# Side-chain replacements in an antibody Fv against a Streptomyces STAS domain protein

The starting design is an antibody Fv modelled against a STAS domain-containing protein from Streptomyces. All structures and binding outcomes here are computed, and none has been measured.

Target sequence: MRRQPPQGPQLAEPSDSRLVIDVKRTPDGSTALLLTGEFDVHTVNSLSDTIVTLIESDTRCLRLDLSGVTWCDNGSLYTLLGLKEAVGAADGYLALSWTGWPVAQAIARNRLWQLLRR

Starting design: VH: EVQLVESGAEVKKPGSSVKVSCKASGYTFTDYYMLWVRQAPGQGLEWMGGINYYNGNAYYAQKFQGRVTITADESTSTAYMELSSLRSEDTAVYYCARIDLYEYKGMDVWGQGTTVTVSS VL: QSALTQPASVSGSLGQSVTISCTGTSSDVGGRDSVSWYQQHPGKAPNLMIYETKRRSGVSNRFSGSKSGNTASLTISGLQAEDEADYYCSSPGLGPSLVFGGGTKLTVL

A model of the two together, with the target as the first chain:
């Protein structure tokens, strides 16, 4: 019976360490999500999962601080637009408080100015 | 009451550095960014940078990148702005101001301003 | 030279109305809803008057803000002598930044 060789260490995407999402309640009753690190196709699910969890616990007013984002690809930006639209469909809002340079440049490059609206 | 109190006026030689402090009181320090804005004599307002006390990240206007360092001491509710390699055109009043971390409601509280004069 | 353009000066007579404009690009005023207005008297720190077209608590209803396209406007009705000051608009810029207009000197005649 042939032994399966040990699989080498899986190169885990450092998504958990590459994007940190801090959740904080604000005095006006909305919820702030403060992102730090890389916002890309490998980390965007962390944000999606966080938002879904908040919506399921009846949170509808979300503010996103992206000023700590050090990298942003185009795919994550379109996912963010989709999340903004989904929260809107649930009678809430997802607003961008601060964008940081990487996100700002991606918004400008893709002309996604609707992301800056409440 | 909500206050921002800045350190006193400074006279500096070209090539030196200045460090201005801004002590906050009367509010939850970590709910706001602290911003630094300067105004040269007879000129308009110019944003220099700021700090998010919640995560400790500092942000700088491109014009000042490499010359300005903004820090904070949460335990004393004090922010600092240090500008290095001073030139005569750095002569200005330097303001700190707070802005809401969570939504843009403008800079509702300002320090009294710190006059920095750079002369030979 | 500012990304937000204001007239250098405006004037009006006591009791009249004036409007100060603040025009930007789509990435500043047109792309952001968040414009604020500051009044500055000589020797004093700026004072927030208007944010997102809303008056700050305690500000006279003679001050109003509006936005149309890439232009935000501050209107001061019933001009009084104490309204003579410098006025600045500001918006979150693109990136982790704030942009100020060049400022407008209001003279009350």
């Amino acid at each position: 019976m042939r032994r399966q060789p040990p699989q080498g260490p899986q190169l885990a995407e450092p998504s958990d360490s590459r994007l940190v999402i801090d959740v904080k309640r604000t005095p006006d009753g909305s919820t702030a999500l403060l992102l730090t690190g890389e916002f890309d196709v490998h980390t965007v699910n962390s944000l999606s999962d966080t938002i879904v969890t908040l919506i399921e616990s009846d949170t509808r007013c979300l503010r996103l601080d992206l000023s700590g984002v050090t990298w942003c690809d185009n795919g994550s930006l379109y996912t963010l637009l989709g999340l903004k639209e989904a929260v809107g469909a649930a009678d809430g809002y997802l607003a961008l408080s601060w964008t940081g340079w990487p996100v700002a440049q991606a918004i400008a490059r893709n002309r996604l100015w609707q992301l800056l609206r409440r | 009451e909500v206050q921002l109190v800045e350190s006193g006026a400074e006279v500096k030689k070209p090539g030196s550095s200045v460090k201005v402090s801004c002590k906050a009181s009367g509010y939850t320090f970590t709910d706001y960014y602290m911003l630094w804005v300067r105004q040269a004599p007879g000129q308009g307002l110019e944003w220099m940078g700021g700090i998010n006390y919640y995560n400790g990240n500092a942000y700088y206007a491109q014009k000042f990148q490499g010359r300005v360092t903004i820090t904070a001491d949460e335990s004393t509710s004090t922010a600092y702005m240090e500008l290095s390699s001073l030139r005569s055109e750095d002569t200005a009043v330097y303001y700190c101001a707070r802005i809401d971390l969570y939504e843009y409601k403008g800079m509702d509280v300002w320090g009294q301003g710190t006059t920095v004069t750079v002369s030979s | 030279q500012s990304a937000l353009t204001q007239p250098a000066s405006v004037s009006g007579s006591l009791g009249q109305s004036v409007t100060i404009s603040c025009t930007g690009t789509s990435s500043d005023v047109g792309g952001r809803d968040s414009v604020s207005w500051y009044q500055q008297h000589p020797g004093k720190a700026p004072n927030l008057m208007i944010y997102e077209t809303k008056r700050r608590s305690g500000v006279s209803n003679r001050f109003s803000g509006s936005k149309s396209g890439n232009t935000a406007s501050l209107t001061i009705s019933g001009l009084q002598a104490e309204d003579e000051a410098d006025y600045y608009c500001s918006s979150p810029g693109l990136g982790p930044s704030l942009v100020f207009g060049g400022g407008t000197k209001l003279t009350v005649l």

Numbering runs sequentially along each chain. VH sits mainly over the target's strands, where VH D31 forms a salt bridge with target K24, and VH Y54 and Y102 pack around the same lysine. VH Y33 and I99 rest against target W98 in an adjoining loop.

VL takes the helical side. Its CDR-L3 runs along target T99 to W101 and reaches A104 and W113, its CDR-L1 meets target W113 and L116, and VL E52 pairs with the target's last residue, R118.

## Design 1: VL P96I

VL P96, in CDR-L3, lies against target G100 and W101. Per the run, P96I appears to compromise predicted binding relative to the starting design, which remains the running best. The variant has no reliable pose to inspect, but in this sequence context the loop may depend on proline's restraint of the backbone.

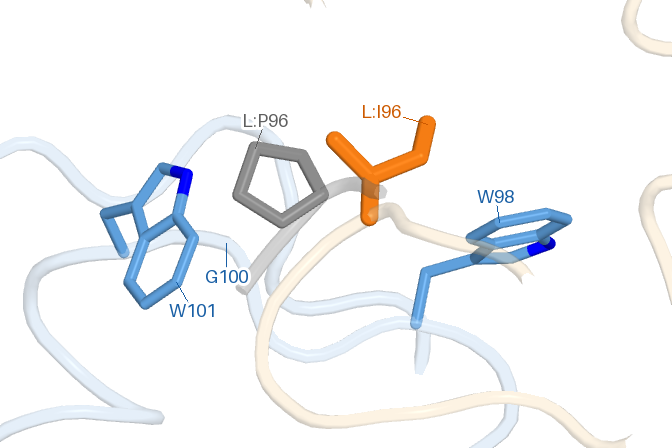
VL P96I near target W98, G100 and W101, with the old side chain gray, the new one orange and target residues blue. Here and below, any dashes link polar atoms that lie close in one sampled model; the text follows the consensus of the predictions, so the two can differ.

## Design 2: VL G95R

Next door, the backbone of VL G95 hydrogen-bonds to target T99. In silico, the G95R variant's affinity declines relative to the running best. Its placement is uncertain, though glycine plausibly lets the loop approach more closely than an arginine would allow.

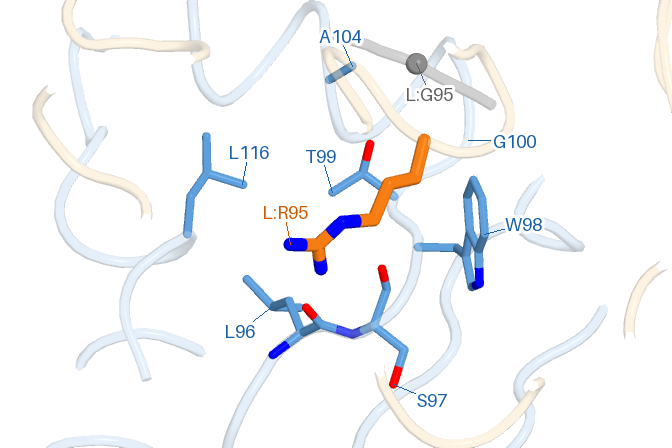
VL G95R, overlaid on the earlier design's pose, near target W98, T99 and G100.

## Design 3: VH D31Y/VL R32V

VH D31 supplies the salt bridge to target K24, while VL R32 leans on target L116. Where D31Y/R32V is made, the binder's predicted affinity slips, and no dependable pose emerges. Tyrosine lacks the negative charge and valine lacks arginine's reach, so either replacement could be responsible.

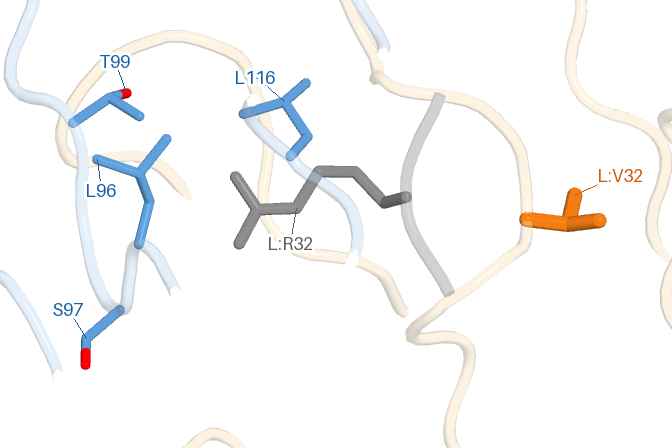
VL R32V, overlaid on the earlier design's pose, with target L96, S97, T99 and L116.

## Design 4: VL P96W

Here tryptophan replaces the proline that contacts target G100 and W101. P96W, applied to this binder, yields a looser predicted binder of the target. The complex is too uncertain to interpret, but a bulky indole and the lost backbone restraint could both disturb CDR-L3.

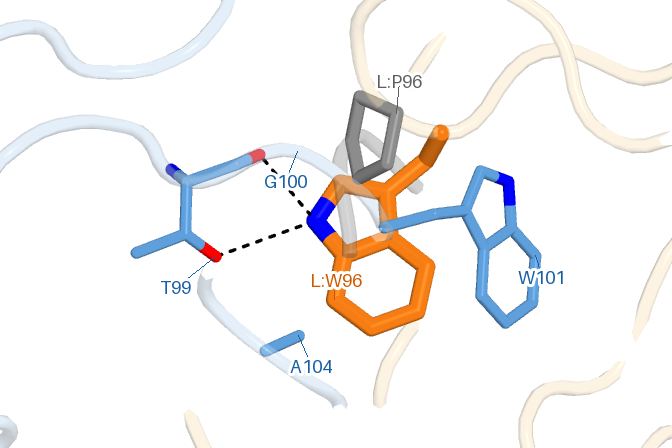
VL P96W beside target T99, G100, W101 and A104.

## Design 5: VL D33N

VL D33, in CDR-L1, only grazes target R117 and R118. D33N leaves the Fv a weaker binder in the prediction, without a well-defined pose. Such slight contact hardly explains the loss. Since asparagine keeps the size but removes the charge, longer-range attraction to those arginines may matter.

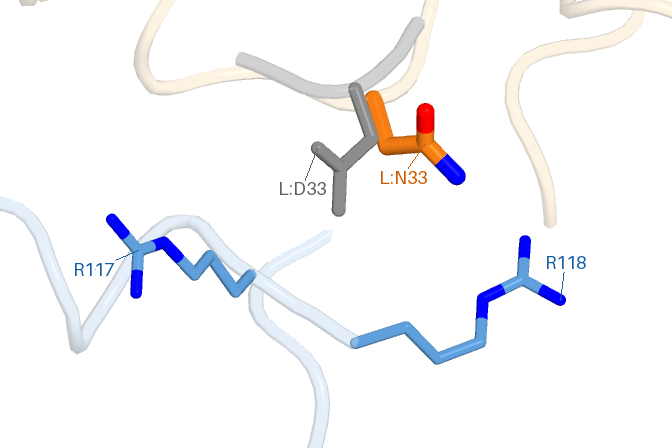
VL D33N, overlaid on the earlier design's pose, near target R117 and R118.

## Design 6: VL L94N

VL L94 nestles against A104 and W113 in the target's helices. Per the run, L94N appears to compromise modelled binding. Its new contacts cannot be assigned, but a polar amide is probably a poor substitute for leucine on this nonpolar patch.

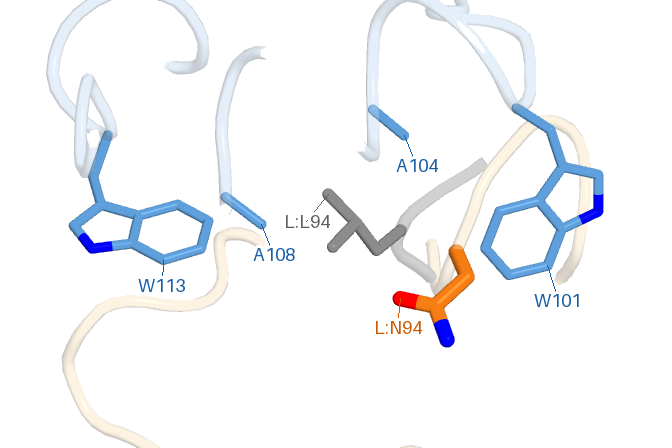
VL L94N, overlaid on the earlier design's pose, with target W101, A104, A108 and W113.

## Design 7: VL G31I

VL G31, in CDR-L1, just brushes target L116. In silico, the G31I variant's affinity is on par with the running best, and the replacement is not carried forward.

The isoleucine packs against target W113 and R117. Elsewhere, VH D31 gains contact with target P27, and the VH L101 backbone hydrogen-bonds to target W98. There seems to be room for a side chain here, although the added contacts bring no net predicted benefit.

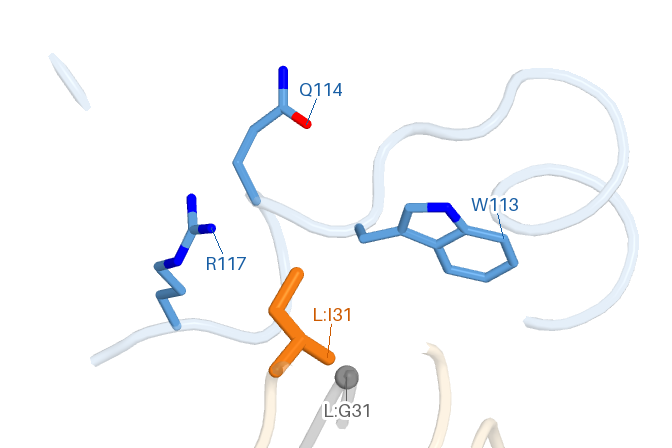
VL G31I beside target W113, Q114 and R117.

## Design 8: VL L94D

Aspartate now replaces the leucine facing target A104 and W113. Where L94D is made, computed affinity slips, and the Fv cannot be placed with confidence. Burying a carboxylate costs favorable interactions with water, so this result and L94N both suggest a hydrophobic requirement.

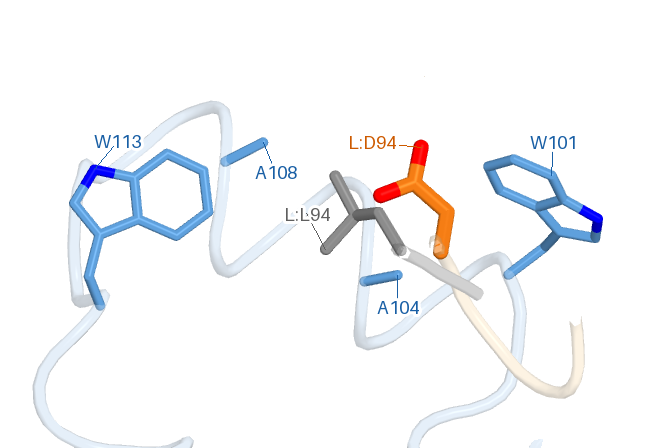
VL L94D, overlaid on the earlier design's pose, with target W101, A104, A108 and W113.

## Design 9: VH Y33A/Y54E

VH Y33 hydrogen-bonds to target D65 and S67 and packs against W98, while VH Y54 covers target D22, K24 and L34. Applied to this binder, Y33A/Y54E yields what is expected to be a looser binder, with no trustworthy pose. Alanine removes both ring and hydroxyl, and glutamate may bring unwelcome charge near target D22. Their effects cannot be separated here.

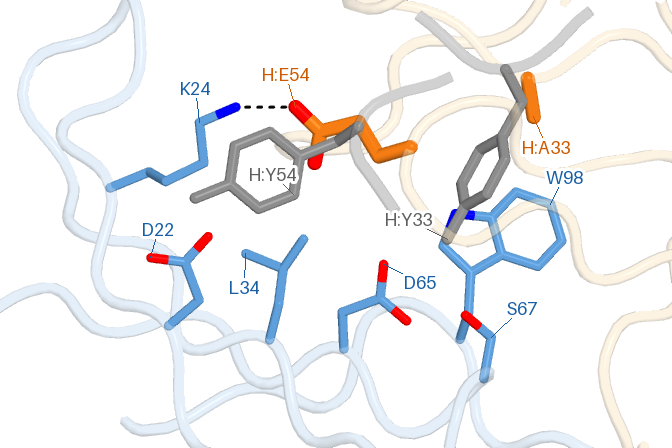
VH Y33A/Y54E among target D22, K24, L34, D65, S67 and W98.

## Design 10: VH Y102L/VL L94G

VH Y102, in CDR-H3, lies across target K24, T26 and A32, hydrogen-bonding to K24 and, through its backbone, to R63 and S97. VL L94 contacts target A104 and W113. Y102L/L94G leaves the Fv a weaker predicted binder whose orientation is unresolved. Packing probably suffers on both the strands and the helices, though neither replacement can be singled out.

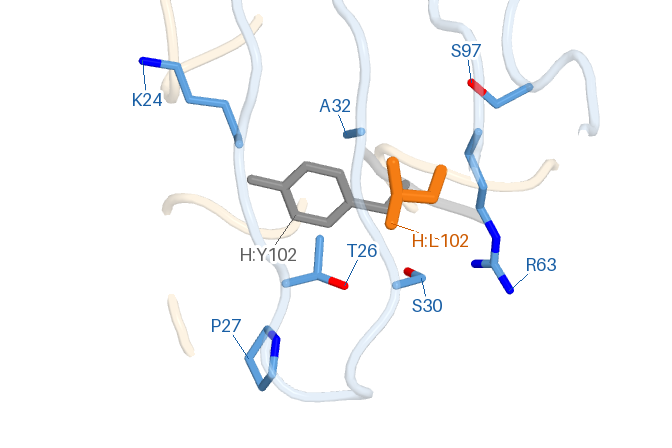
VH Y102L near target K24, T26, A32, R63 and S97.

## Design 11: VL G31R

Arginine replaces the glycine that skims target L116. Per the run, G31R appears to compromise predicted binding, so the starting design is still the running best. No pose is convincing. Because isoleucine is tolerated here, arginine's length, or its positive charge near target R117, is a likelier problem than the loss of glycine.

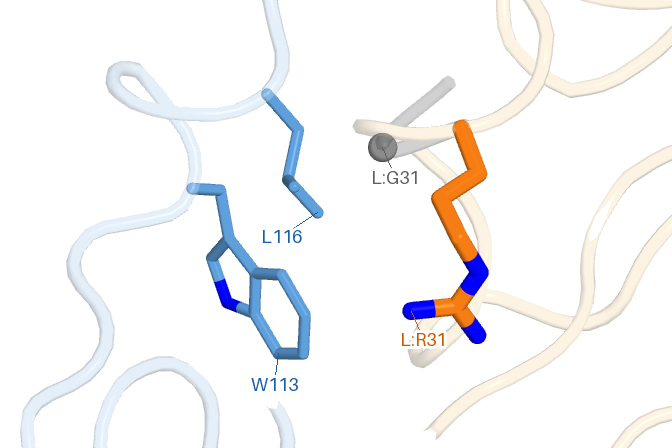
VL G31R beside target W113 and L116.

## Design 12: VH I99M/VL S97N

VH I99, in CDR-H3, packs against target W98, which VL S97 in CDR-L3 touches only lightly. In silico, the I99M/S97N variant's affinity improves greatly, and it becomes the running best.

VH M99 still rests on target W98, while VL N97 grazes target W98 and W101. The clearer changes lie elsewhere. VH Y102 gains packing on target S30, VL G31 forms a backbone-to-backbone hydrogen bond with target R117, and VL R32 bonds to the backbone of target L96. VH E103 loses its salt bridge and packing with target R63, but also escapes the like charge of target D28.

Flexible methionine may let the Fv settle differently, or asparagine may adjust CDR-L3. Neither is tested alone, so the credit belongs to the pair.

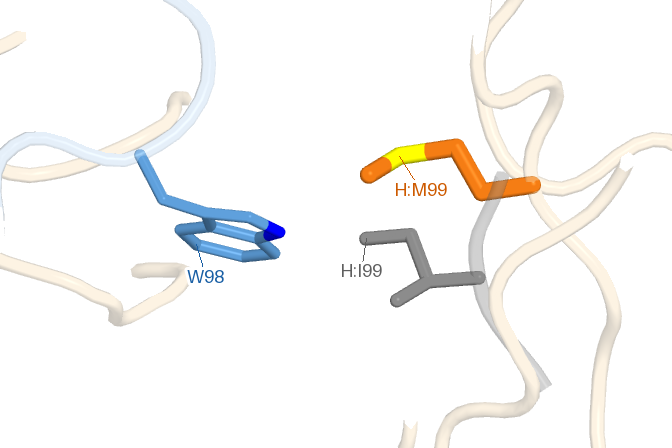
VH I99M against target W98.

## Design 13: VH Y33M

In the new running best, VH Y33 hydrogen-bonds to target D65 and lies against W98. Where Y33M is made, predicted affinity falls sharply, and the replacement is dropped. The pose becomes unreliable, but the likely reason is that methionine reproduces neither the hydroxyl's bond nor the ring's flat packing surface.

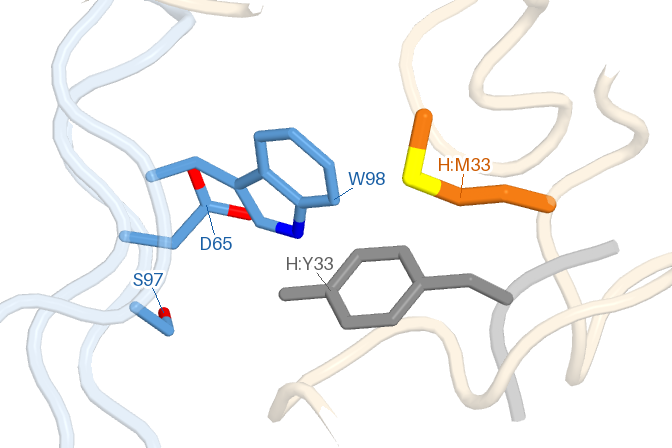
VH Y33M with target D65, S97 and W98.

## Design 14: VL P96I

With VH M99 and VL N97 present, VL P96 contacts target W98 as well as G100 and W101. P96I, applied to this binder, yields a tighter predicted binder of the target and is carried forward.

VL I96 packs against target S67 and W98. Its neighbor VL G95 gains backbone-to-backbone hydrogen bonds with target T99 and G100, although VL L94 loses contact with target I107. Removing proline may free the loop to pair with the target's backbone. The same replacement is unfavorable in design 1, so that freedom apparently helps only once I99M/S97N has altered its surroundings.

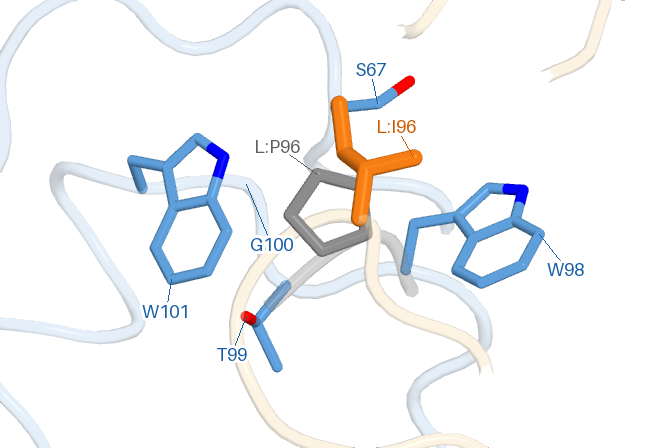
VL P96I among target S67, W98, T99, G100 and W101.

## Design 15: VH T30W/Y54W

The VH T30 backbone hydrogen-bonds to target K24. VH Y54 hydrogen-bonds to target D22 and covers D22, K24 and L34. T30W/Y54W leaves the Fv a weaker predicted binder than the running best and is not kept.

Both tryptophans pack against target K24, but the other contacts at these positions disappear. VH Y59 gains a hydrogen bond to target D65, while VL I96 loses its packing on target W98. The larger rings seem to fit the strands less well, though either could dominate the loss.

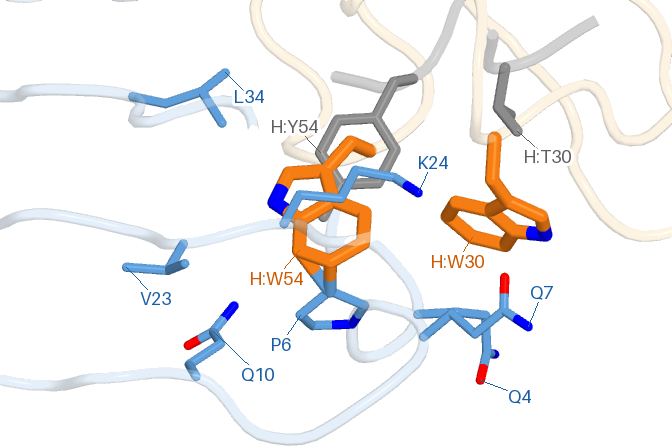
VH T30W/Y54W near target V23, K24 and L34 and the target's N-terminal Q4, P6, Q7 and Q10.

## The best design and what this target wants

Design 14 is the best overall. It carries VH I99M and VL P96I/S97N and is predicted to bind far better than the start.

Final design: VH: EVQLVESGAEVKKPGSSVKVSCKASGYTFTDYYMLWVRQAPGQGLEWMGGINYYNGNAYYAQKFQGRVTITADESTSTAYMELSSLRSEDTAVYYCARMDLYEYKGMDVWGQGTTVTVSS VL: QSALTQPASVSGSLGQSVTISCTGTSSDVGGRDSVSWYQQHPGKAPNLMIYETKRRSGVSNRFSGSKSGNTASLTISGLQAEDEADYYCSSPGLGINLVFGGGTKLTVL

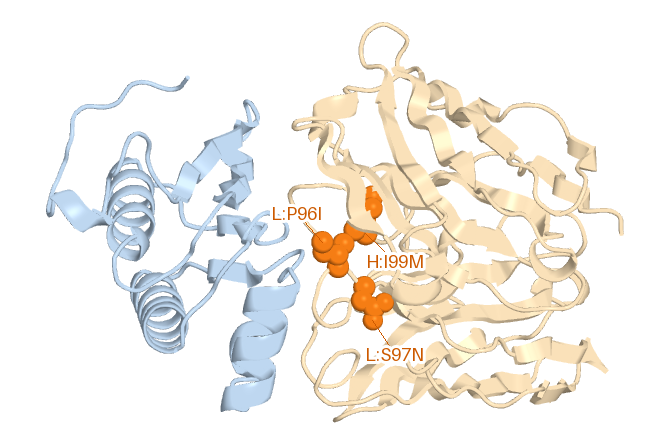
The final complex, with the target pale blue, the binder pale orange and side chains that differ from the start as orange spheres.

At target W98, the predictions favor a tyrosine at VH 33 that also bonds to target D65, with nonpolar packing from VH M99 and VL I96. The methionine is supported only together with VL N97, and the isoleucine only when both are present. Nearby, they favor glycine at VL 95 for close backbone pairing and hydrophobic leucine at VL 94 against target A104 and W113.

Around target K24, the best model keeps acidic VH D31 and the tyrosines VH Y54 and Y102, although none is replaced in isolation. Near target R117 and R118, the predictions favor acidic VL D33, while VL E52 supplies a salt bridge whose importance is untested.

The predictions argue against polar or charged residues at VL 94, arginine at VL 31 or 95, tryptophan at VL 96 in the starting context, and loss of the VH 33 tyrosine. They favor matching each side chain to its local chemistry, since added bulk or contact alone does not ensure a gain.